Sequence Changes in a Nanobody Against a Rubredoxin-like Domain Protein

The target is a rubredoxin-like domain-containing protein from Bacteria candidate phyla; proteins of this fold typically hold a metal ion between cysteines. The binder is a nanobody of 125 residues. The complexes and all the effects on binding described here are computed by structure prediction, not measured in a laboratory. Both chains are numbered sequentially from their first residue, so the nanobody numbers follow no antibody scheme.

Target sequence: MIKYECKGCGTLIYLEEEGEPSCPVCRMTMTELGECKKPAKIKKFICPECEHVFYMETGDYPYKCPFCDYTFPPTPKLQQEEKL
Starting nanobody sequence: EVQLVESGGGLVQPGGSLRLSCAASGVTSSHNLMGWFRQAPGKGREFVATHLIYYTIDRTNYADSVKGRFTISRDNAGNSVYLQMNSLRAEDTAVYYCLFMVFRYDGGGYQESYWGQGTQVTVSS

Predicted starting complex, target first:
């Protein structure tokens, strides 16, 4: 896998193939940290709009797709705490 | 209307300390990114320190150049962010900008980002 770090908020993502992702949380530029073995505690996400696959550390959740403008639905915790 | 009020900049000698403050008003959010970026003359704006509260995440993140010298923190309400700057160096001279970013879900999702007008930090003998 290829590891990426957000220079704005420190979010990590992992891709199976090299790409140019934006941060799925804050949308700032991500820096490629290099190749790594699959981490033990990651979760798979698939964008329903562009079908790109990315992984985040367990406990993280995406706001936007790293490759398009799709917004992931808020979790019940996010909805309750923001109380929109 | 959202407002960011920055304070705490000034002139200080090398090795000195400053504490920057940024207060956000006109917005309510428990999930946001707050932090500090800086811009030296003739250079682009660079990341300094951020504090993300989002979903189950509570994370601080620092530029390598400031790790161990700068500390980001918030007040209890989470609407003010602070940057404690210790062991200041000439290369820390810049305009420091506060960032406040909110994650909105209405209308298909909008990221709202607010920047302060900046506070000057000058480190000189």
């Amino acid at each position: 896998m290829i590891k990426y770090e957000c220079k704005g908020c420190g979010t990590l993502i992992y891709l199976e193939e090299e790409g140019e992702p934006s941060c799925p949380v804050c949308r700032m530029t991500m820096t490629e940290l290099g190749e790594c073995k699959k981490p033990a505690k990651i979760k798979k996400f698939i964008c329903p709009e562009c079908e790109h696959v990315f992984y985040m550390e367990t406990g993280d959740y995406p706001y936007k797709c790293p490759f398009c403008d799709y917004t992931f639905p808020p979790t019940p915790k996010l909805q309750q705490e923001e109380k929109l | 209307e959202v407002q960011l009020v920055e304070s705490g900049g000034g002139l200080v000698q090398p090795g000195g300390s400053l504490r920057l403050s940024c207060a956000a008003s006109g917005v309510t959010s428990s999930h946001n990114l707050m932090g500090w970026f800086r811009q030296a003359p003739g250079k682009g704006r660079e990341f300094v320190a951020t504090h993300l509260i989002y979903y189950t995440i509570d994370r601080t993140n620092y530029a390598d150049s400031v790790k161990g010298r700068f500390t980001i923190s918030r007040d209890n309400a989470g609407n003010s962010v602070y940057l404690q700057m210790n062991s200041l160096r000439a290369e820390d001279t810049a305009v420091y900008y506060c960032l406040f970013m909110v994650f909105r879900y209405d209308g298909g999702g909008y990221q709202e980002s607010y920047w302060g007008q900046g506070t000057q930090v000058t480190v000189s003998s």

In the predicted complex, the starting nanobody uses all three of its binding loops. In CDR1, S29, S30 and H31 reach the acidic pair E81 and E82 of the target, while L33 lies against C9. In CDR2, Y54 and Y55 cover a patch that includes Y63 and L78, and R59 pairs with D60. In CDR3, F103 and Y105 pack around Y63, and several backbone hydrogen bonds run alongside. Framework residues F37, F47 and N61 complete the contact near K7, C9 and M28. This design is the first incumbent. Each design below is compared with the incumbent of its moment and replaces it only if predicted to bind better.

1. The first change is R59L, in CDR2. The variant's predicted grip on the target is looser than before, and the incumbent stays. R59 makes a salt bridge with D60 and hydrogen bonds to T11 and the backbone of C9; L59 keeps only packing against G10. A likely reason is that leucine, being uncharged, cannot pair with the acid.

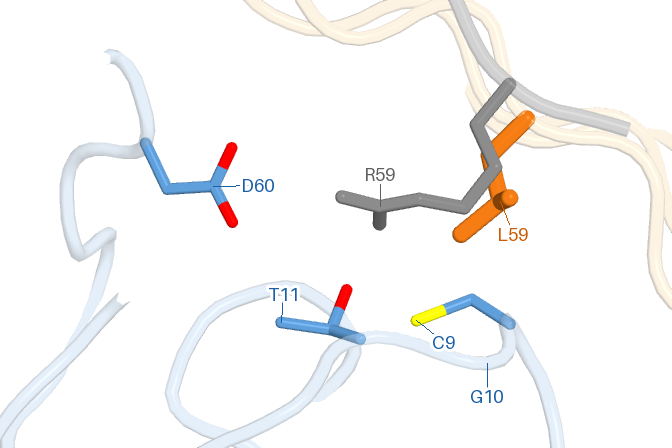
R59L, with the old side chain in gray, the new one in orange and target residues C9, G10, T11 and D60 in blue. The close-ups each come from a single predicted structure, whose polar contacts are dashed; the text counts only contacts that most of the models share.

2. The next design combines Y54N in CDR2 with F103M in CDR3. Applied to the incumbent, the pair is predicted to disfavor binding strongly, and it is dropped. Y54 packs on V25, Y63 and L78 and bonds to the backbone of P62, whereas N54 only grazes V25. M103 keeps V25 but loses Y63. The loss of two aromatic rings probably matters, though the pair cannot be separated.

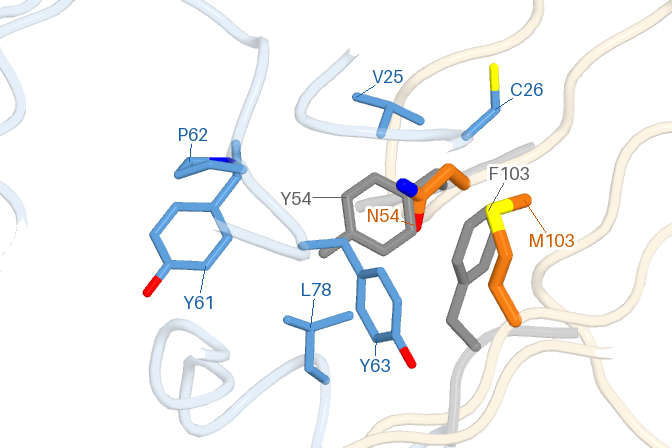
Y54N and F103M, with target residues V25, Y61, P62, Y63 and L78 among those drawn.

3. L99G lies in CDR3. The variant shows much reduced predicted binding, and the incumbent stays. L99 has only a marginal contact with M28, and G99 has none. Hydrogen bonds from S29 and S30 to E82 also vanish, at the far side of the interface. So small a direct contact hardly accounts for the drop; perhaps glycine, which has no side chain, leaves the loop too flexible.

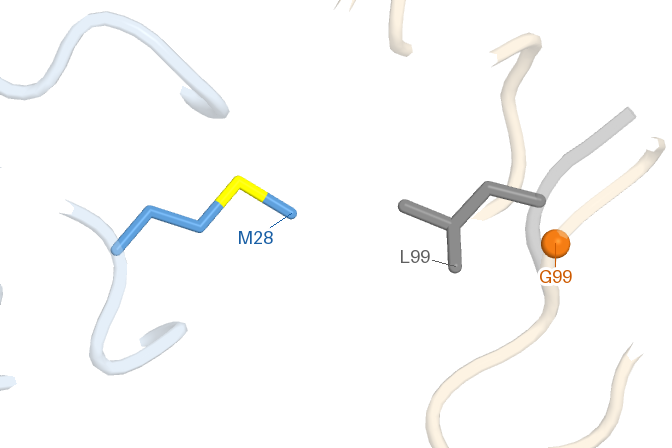
L99G, with target residue M28.

4. R104D and Y105I are neighboring changes in CDR3. Predicted binding after them is much reduced, and the incumbent stays. The backbone bond from position 104 to Y63 is lost. Y105 packs on Y63, T71, P74 and L84, but I105 makes only slight contact with P74. Isoleucine offers no aromatic ring to this patch, which may be part of the cause; the share of each change is unknown.

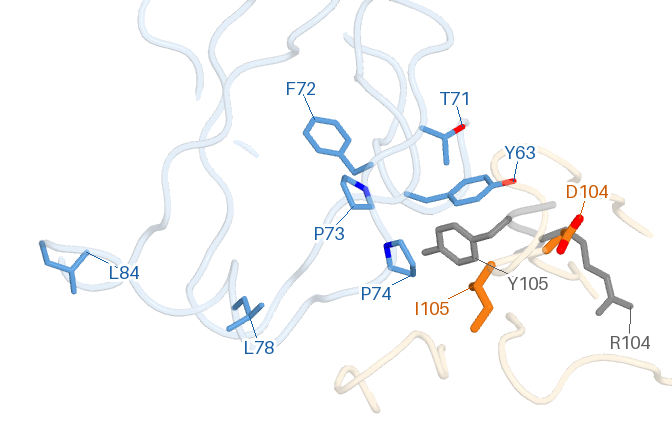
R104D and Y105I, with target residues Y63, T71, P74, L78 and L84 among those drawn.

5. Y105F alters the same CDR3 tyrosine alone. The change is predicted to leave affinity for the target as it is, so the incumbent is kept. F105 still packs on Y63, T71 and P74, and exchanges L84 for L78. The ring appears to do the work here, with the hydroxyl dispensable. S30 loses its bonds to E82 in this design too, so that loss need not be costly by itself.

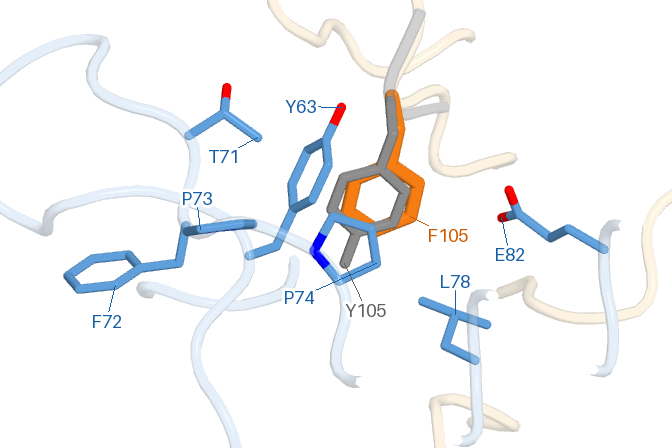
Y105F, with target residues Y63, T71, P74, L78 and E82 among those drawn.

6. L33Q is in CDR1. After it, the predicted affinity is the same, and the incumbent stays. L33 packs on C9; Q33 merely brushes G8, C9 and C26. The spot apparently accepts a polar side chain of similar size, and the leucine contact seems to contribute little.

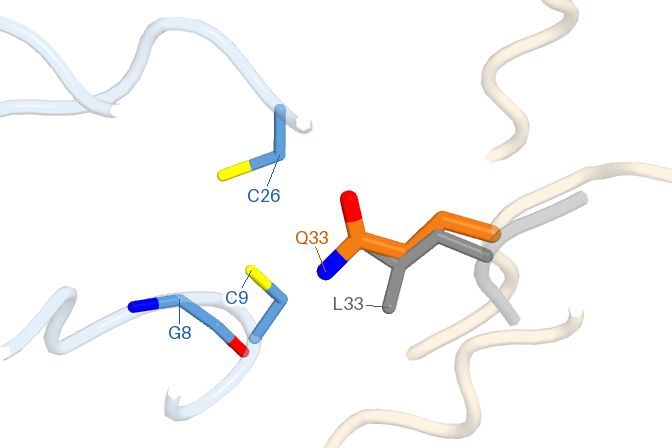
L33Q, with target residues G8, C9 and C26.

7. T56W places a large aromatic residue in CDR2. The variant's predicted grip is looser than before, and the incumbent stays. T56 bonds to the backbone of G59 and packs on K77. W56 keeps that bond and adds packing on G59, Y61 and T75, but leaves K77, while H31 loses contacts with E81 and E82. Tryptophan's bulk may disturb the neighboring fit more than its new contacts repay.

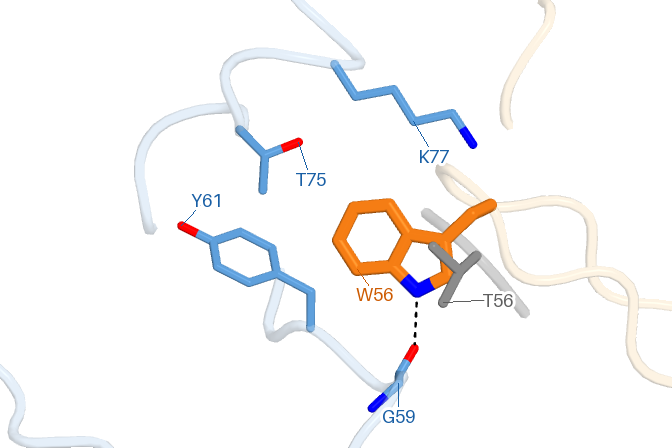
T56W, with target residues G59, Y61, T75 and K77.

8. T56N changes the same position to another small polar residue. Applied to the incumbent, it is predicted to favor binding, and it becomes the new incumbent. N56 still packs on K77 but gives up the hydrogen bond to the backbone of G59. The listed contacts therefore do not explain the gain.

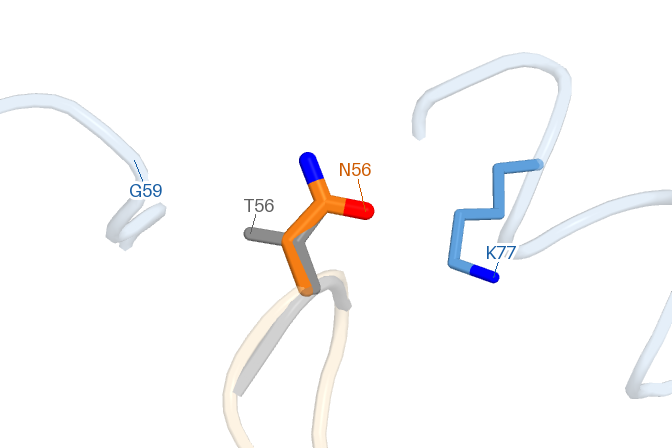
T56N, with target residues G59 and K77.

9. R104S returns to CDR3. The variant shows much reduced predicted binding, and the incumbent, now carrying N56, stays. The backbone bond to Y63 survives the change, and the arginine side chain has no listed contact to lose. What disappears is distant: bonds from S29 and S30 to E81 and E82. The contacts give no clear reason for so large a drop.

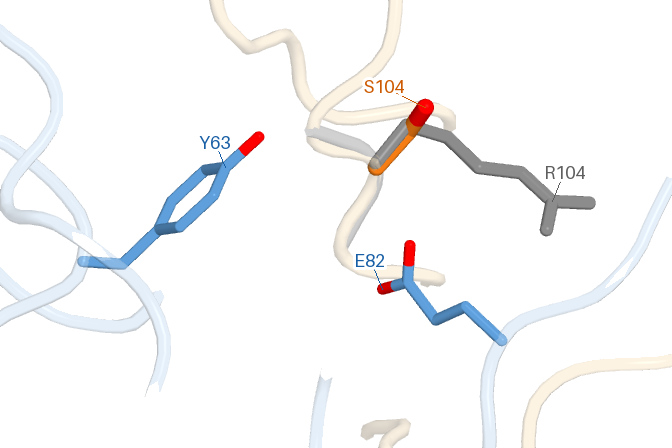
R104S, with target residues Y63 and E82.

10. M101L is also in CDR3. Predicted binding after it is unchanged, and the incumbent is kept. M101 packs on C26, while L101 only skims it. Both side chains are hydrophobic and similar in size, which probably makes the exchange a mild one.

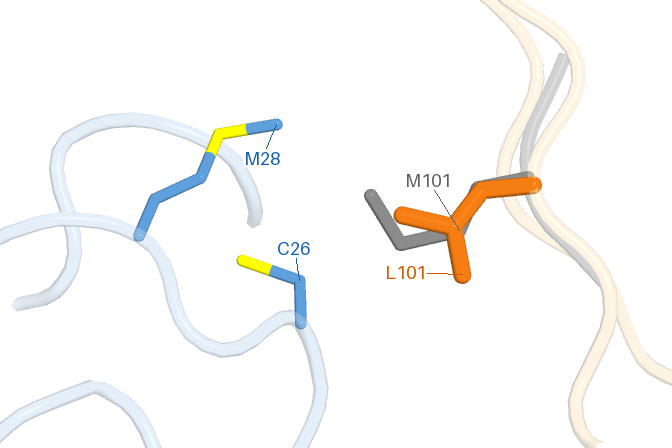
M101L, with target residues C26 and M28.

11. This design joins Y55N in CDR2 with G108D in CDR3. The pair is predicted to improve affinity for the target, and both changes are carried forward. Y55 packs broadly on G59, D60, Y61, T75 and L78. N55 covers less, keeping T75 and L78, but adds hydrogen bonds to T75 and, through its backbone, to K77. D108 retains the backbone bond to T71. The polar contacts of N55 may help, but the two changes are never tested apart.

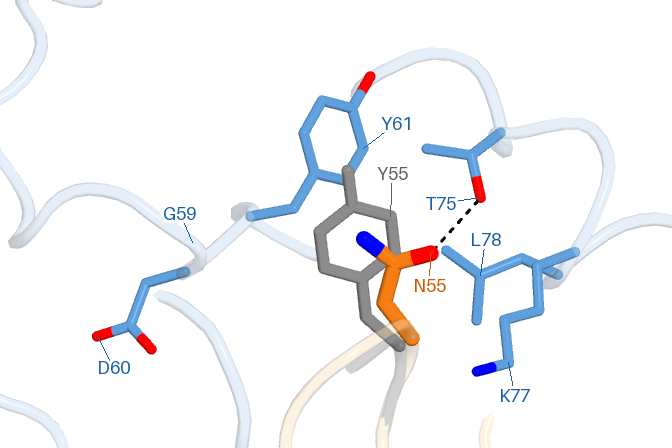
Y55N, with target residues G59, D60, Y61, T75, K77 and L78.

12. N55K revisits the CDR2 position. After it, the predicted affinity is far lower, and the incumbent stays. N55 bonds to T75 and K77 and packs on T75 and L78, but K55 cannot be placed reliably in the model. A lysine beside K77 puts two positive charges close together, and their repulsion is a plausible cause.

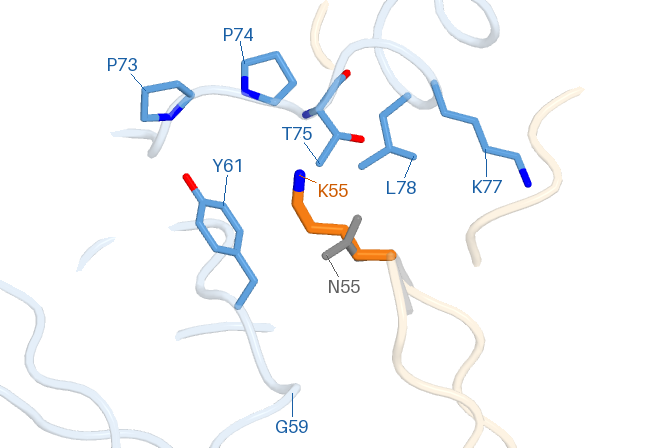
N55K, with target residues G59, Y61, P74, T75, K77 and L78 among those drawn.

13. Y54F and N55F alter two adjacent CDR2 residues. The variant's predicted grip is looser than before, and the incumbent stays. F54 keeps V25 and Y63 but exchanges P62 and L78 for Y61. F55 packs on P74, L78 and E82, giving up the bonds to T75 and K77. Phenylalanine's side chain cannot form such polar bonds, which may weigh here, but neither change is isolated.

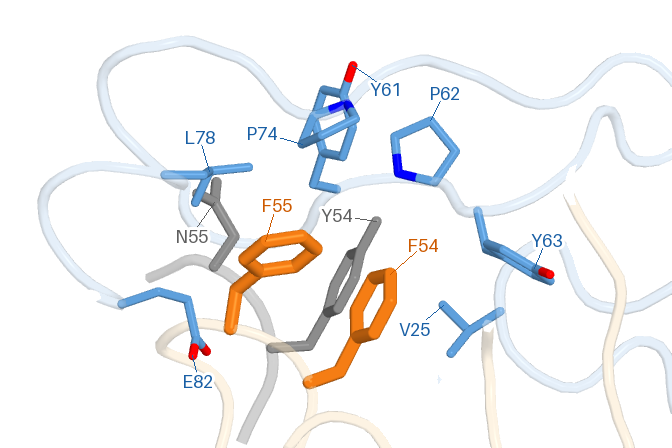
Y54F and N55F, with target residues V25, Y61, P62, Y63, P74, L78 and E82.

14. R59S tests the CDR2 arginine again. Applied to the incumbent, it is predicted to disfavor binding strongly, and it is dropped. R59 contributes its salt bridge with D60 and its bonds to C9 and T11, while S59 has no dependable position in the model. Serine, like leucine, is uncharged and shorter in reach, so the loss of the charge pair again seems a fair inference.

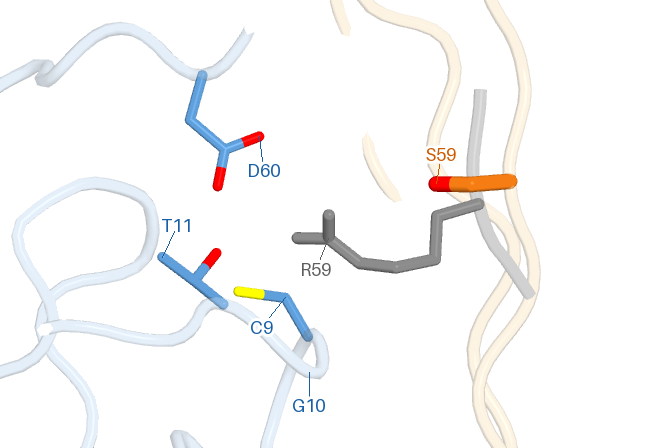
R59S, laid onto the earlier design's pose, with target residues C9, G10, T11 and D60.

15. I57Y is two positions earlier in CDR2. The variant shows much reduced predicted binding, and the incumbent stays. I57 packs on D60; Y57 keeps this packing and even adds a hydrogen bond to D60. The local contacts look better on paper, so they do not explain the result.

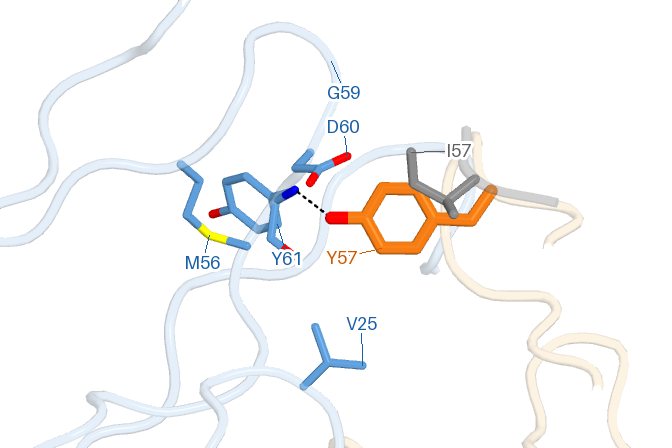
I57Y, with target residues V25, G59, D60 and Y61 among those drawn.

16. F103V and G109Y are both in CDR3. Predicted binding after them is much reduced, and the incumbent stays. V103 loses V25 and Y63, touching E82 only lightly. Y109 gives up a backbone bond to K64 and packs on Y63, T71, P74 and L78, while Y54 and Y105 lose their packing on Y63. The large new side chain may crowd out the older ones, though the two changes are not separated.

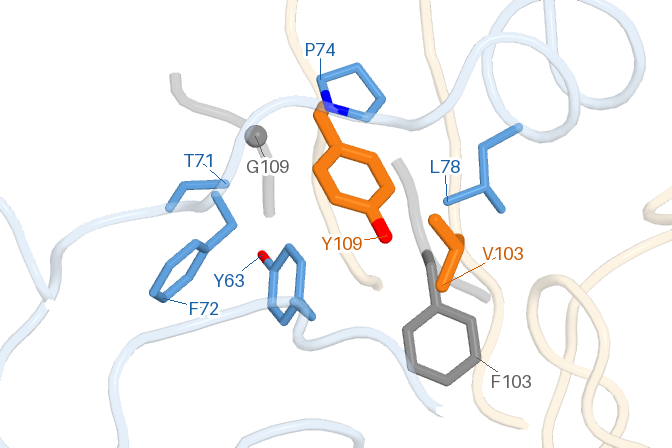
F103V and G109Y, with the old binder laid onto the new pose and target residues Y63, T71, F72, P74 and L78.

17. L33I brings another side chain to the CDR1 position. The change is predicted to leave affinity as it is, and the incumbent is kept. I33 shifts packing from C9 to C26. N61 gains a bond to the backbone of K7, while the R59 salt bridge with D60 is absent. Leucine and isoleucine are alike in size and polarity, in keeping with a small effect.

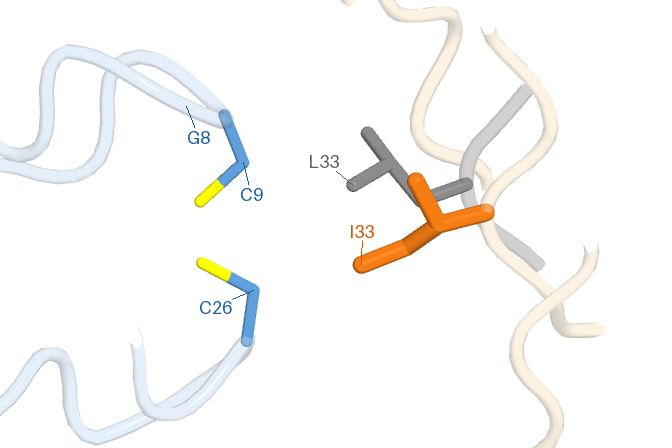
L33I, with target residues G8, C9 and C26.

18. Y54N comes with D108Q, one in CDR2 and one in CDR3. After them, the predicted affinity is far lower, and the incumbent stays. Y54 packs on V25, P62, Y63 and L78, while N54 has only faint contact with V25 and Y63. Q108 loses the backbone bond to T71. The missing ring at position 54 is a likely contributor, but again the change has a partner.

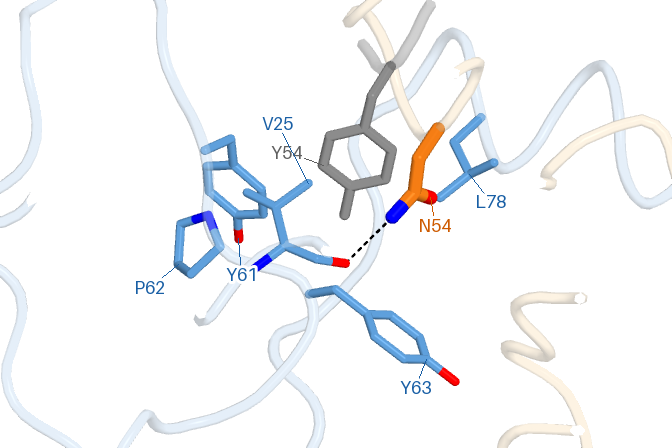
Y54N, with target residues V25, Y61, P62, Y63 and L78.

19. Q111P is near the end of CDR3. The variant's predicted grip is tighter than before, and it becomes the incumbent. Q111 bonds to the backbone of C26, packs on R27 and makes a backbone bond to Y63; P111 has no lasting contact. Backbone bonds from D108, G109 and Y110 also go, while S30 gains bonds to E81 and E82 and M101 packs on Y63. Proline may help by stiffening the loop, but the contacts alone do not show why.

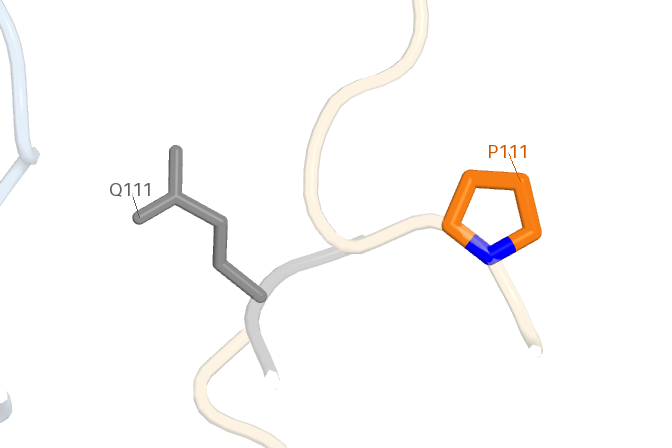
Q111P, with the old binder laid onto the new pose and no target residue close enough to be drawn.

The last incumbent is the best design overall. It carries Y55N, T56N, G108D and Q111P, and its predicted binding is far better than that of the starting design. In its model, E112 forms a salt bridge with R27 and a hydrogen bond to Y63.

Final nanobody sequence: EVQLVESGGGLVQPGGSLRLSCAASGVTSSHNLMGWFRQAPGKGREFVATHLIYNNIDRTNYADSVKGRFTISRDNAGNSVYLQMNSLRAEDTAVYYCLFMVFRYDGDGYPESYWGQGTQVTVSS

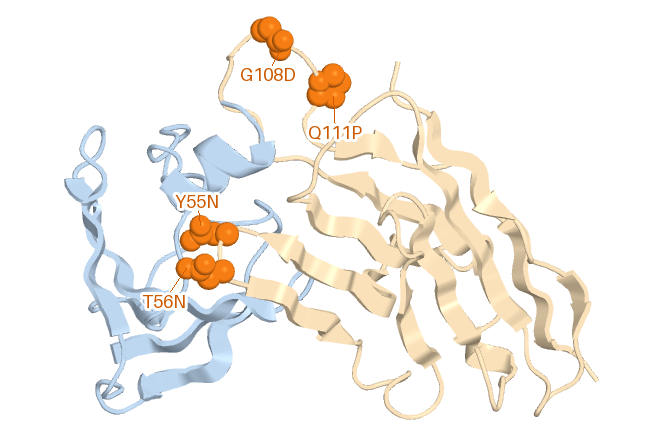
The whole final complex, with the target in pale blue, the binder in pale orange and the side chains that differ from the start as orange spheres.

Taken together, the predictions favor a binder that sets aromatic side chains around Y63 and a positive charge against D60. Arginine at 59 is the clearest requirement, since both uncharged replacements are predicted to weaken binding. Position 105 wants an aromatic ring, with or without a hydroxyl. Tyrosine at 54 and phenylalanine at 103 also appear valuable, though each was altered only alongside another residue. Position 56 favors a small polar side chain over a bulky ring. Asparagine at 55 belongs to an improved pair, and lysine there, near K77, is best avoided. Isoleucine at 57, leucine at 99 and arginine at 104 are better left alone, although their contacts do not show why. Position 33 is tolerant, and methionine at 101 can give way to leucine. Proline at 111 is favored despite touching nothing, a reminder that a count of contacts is an incomplete guide to predicted binding.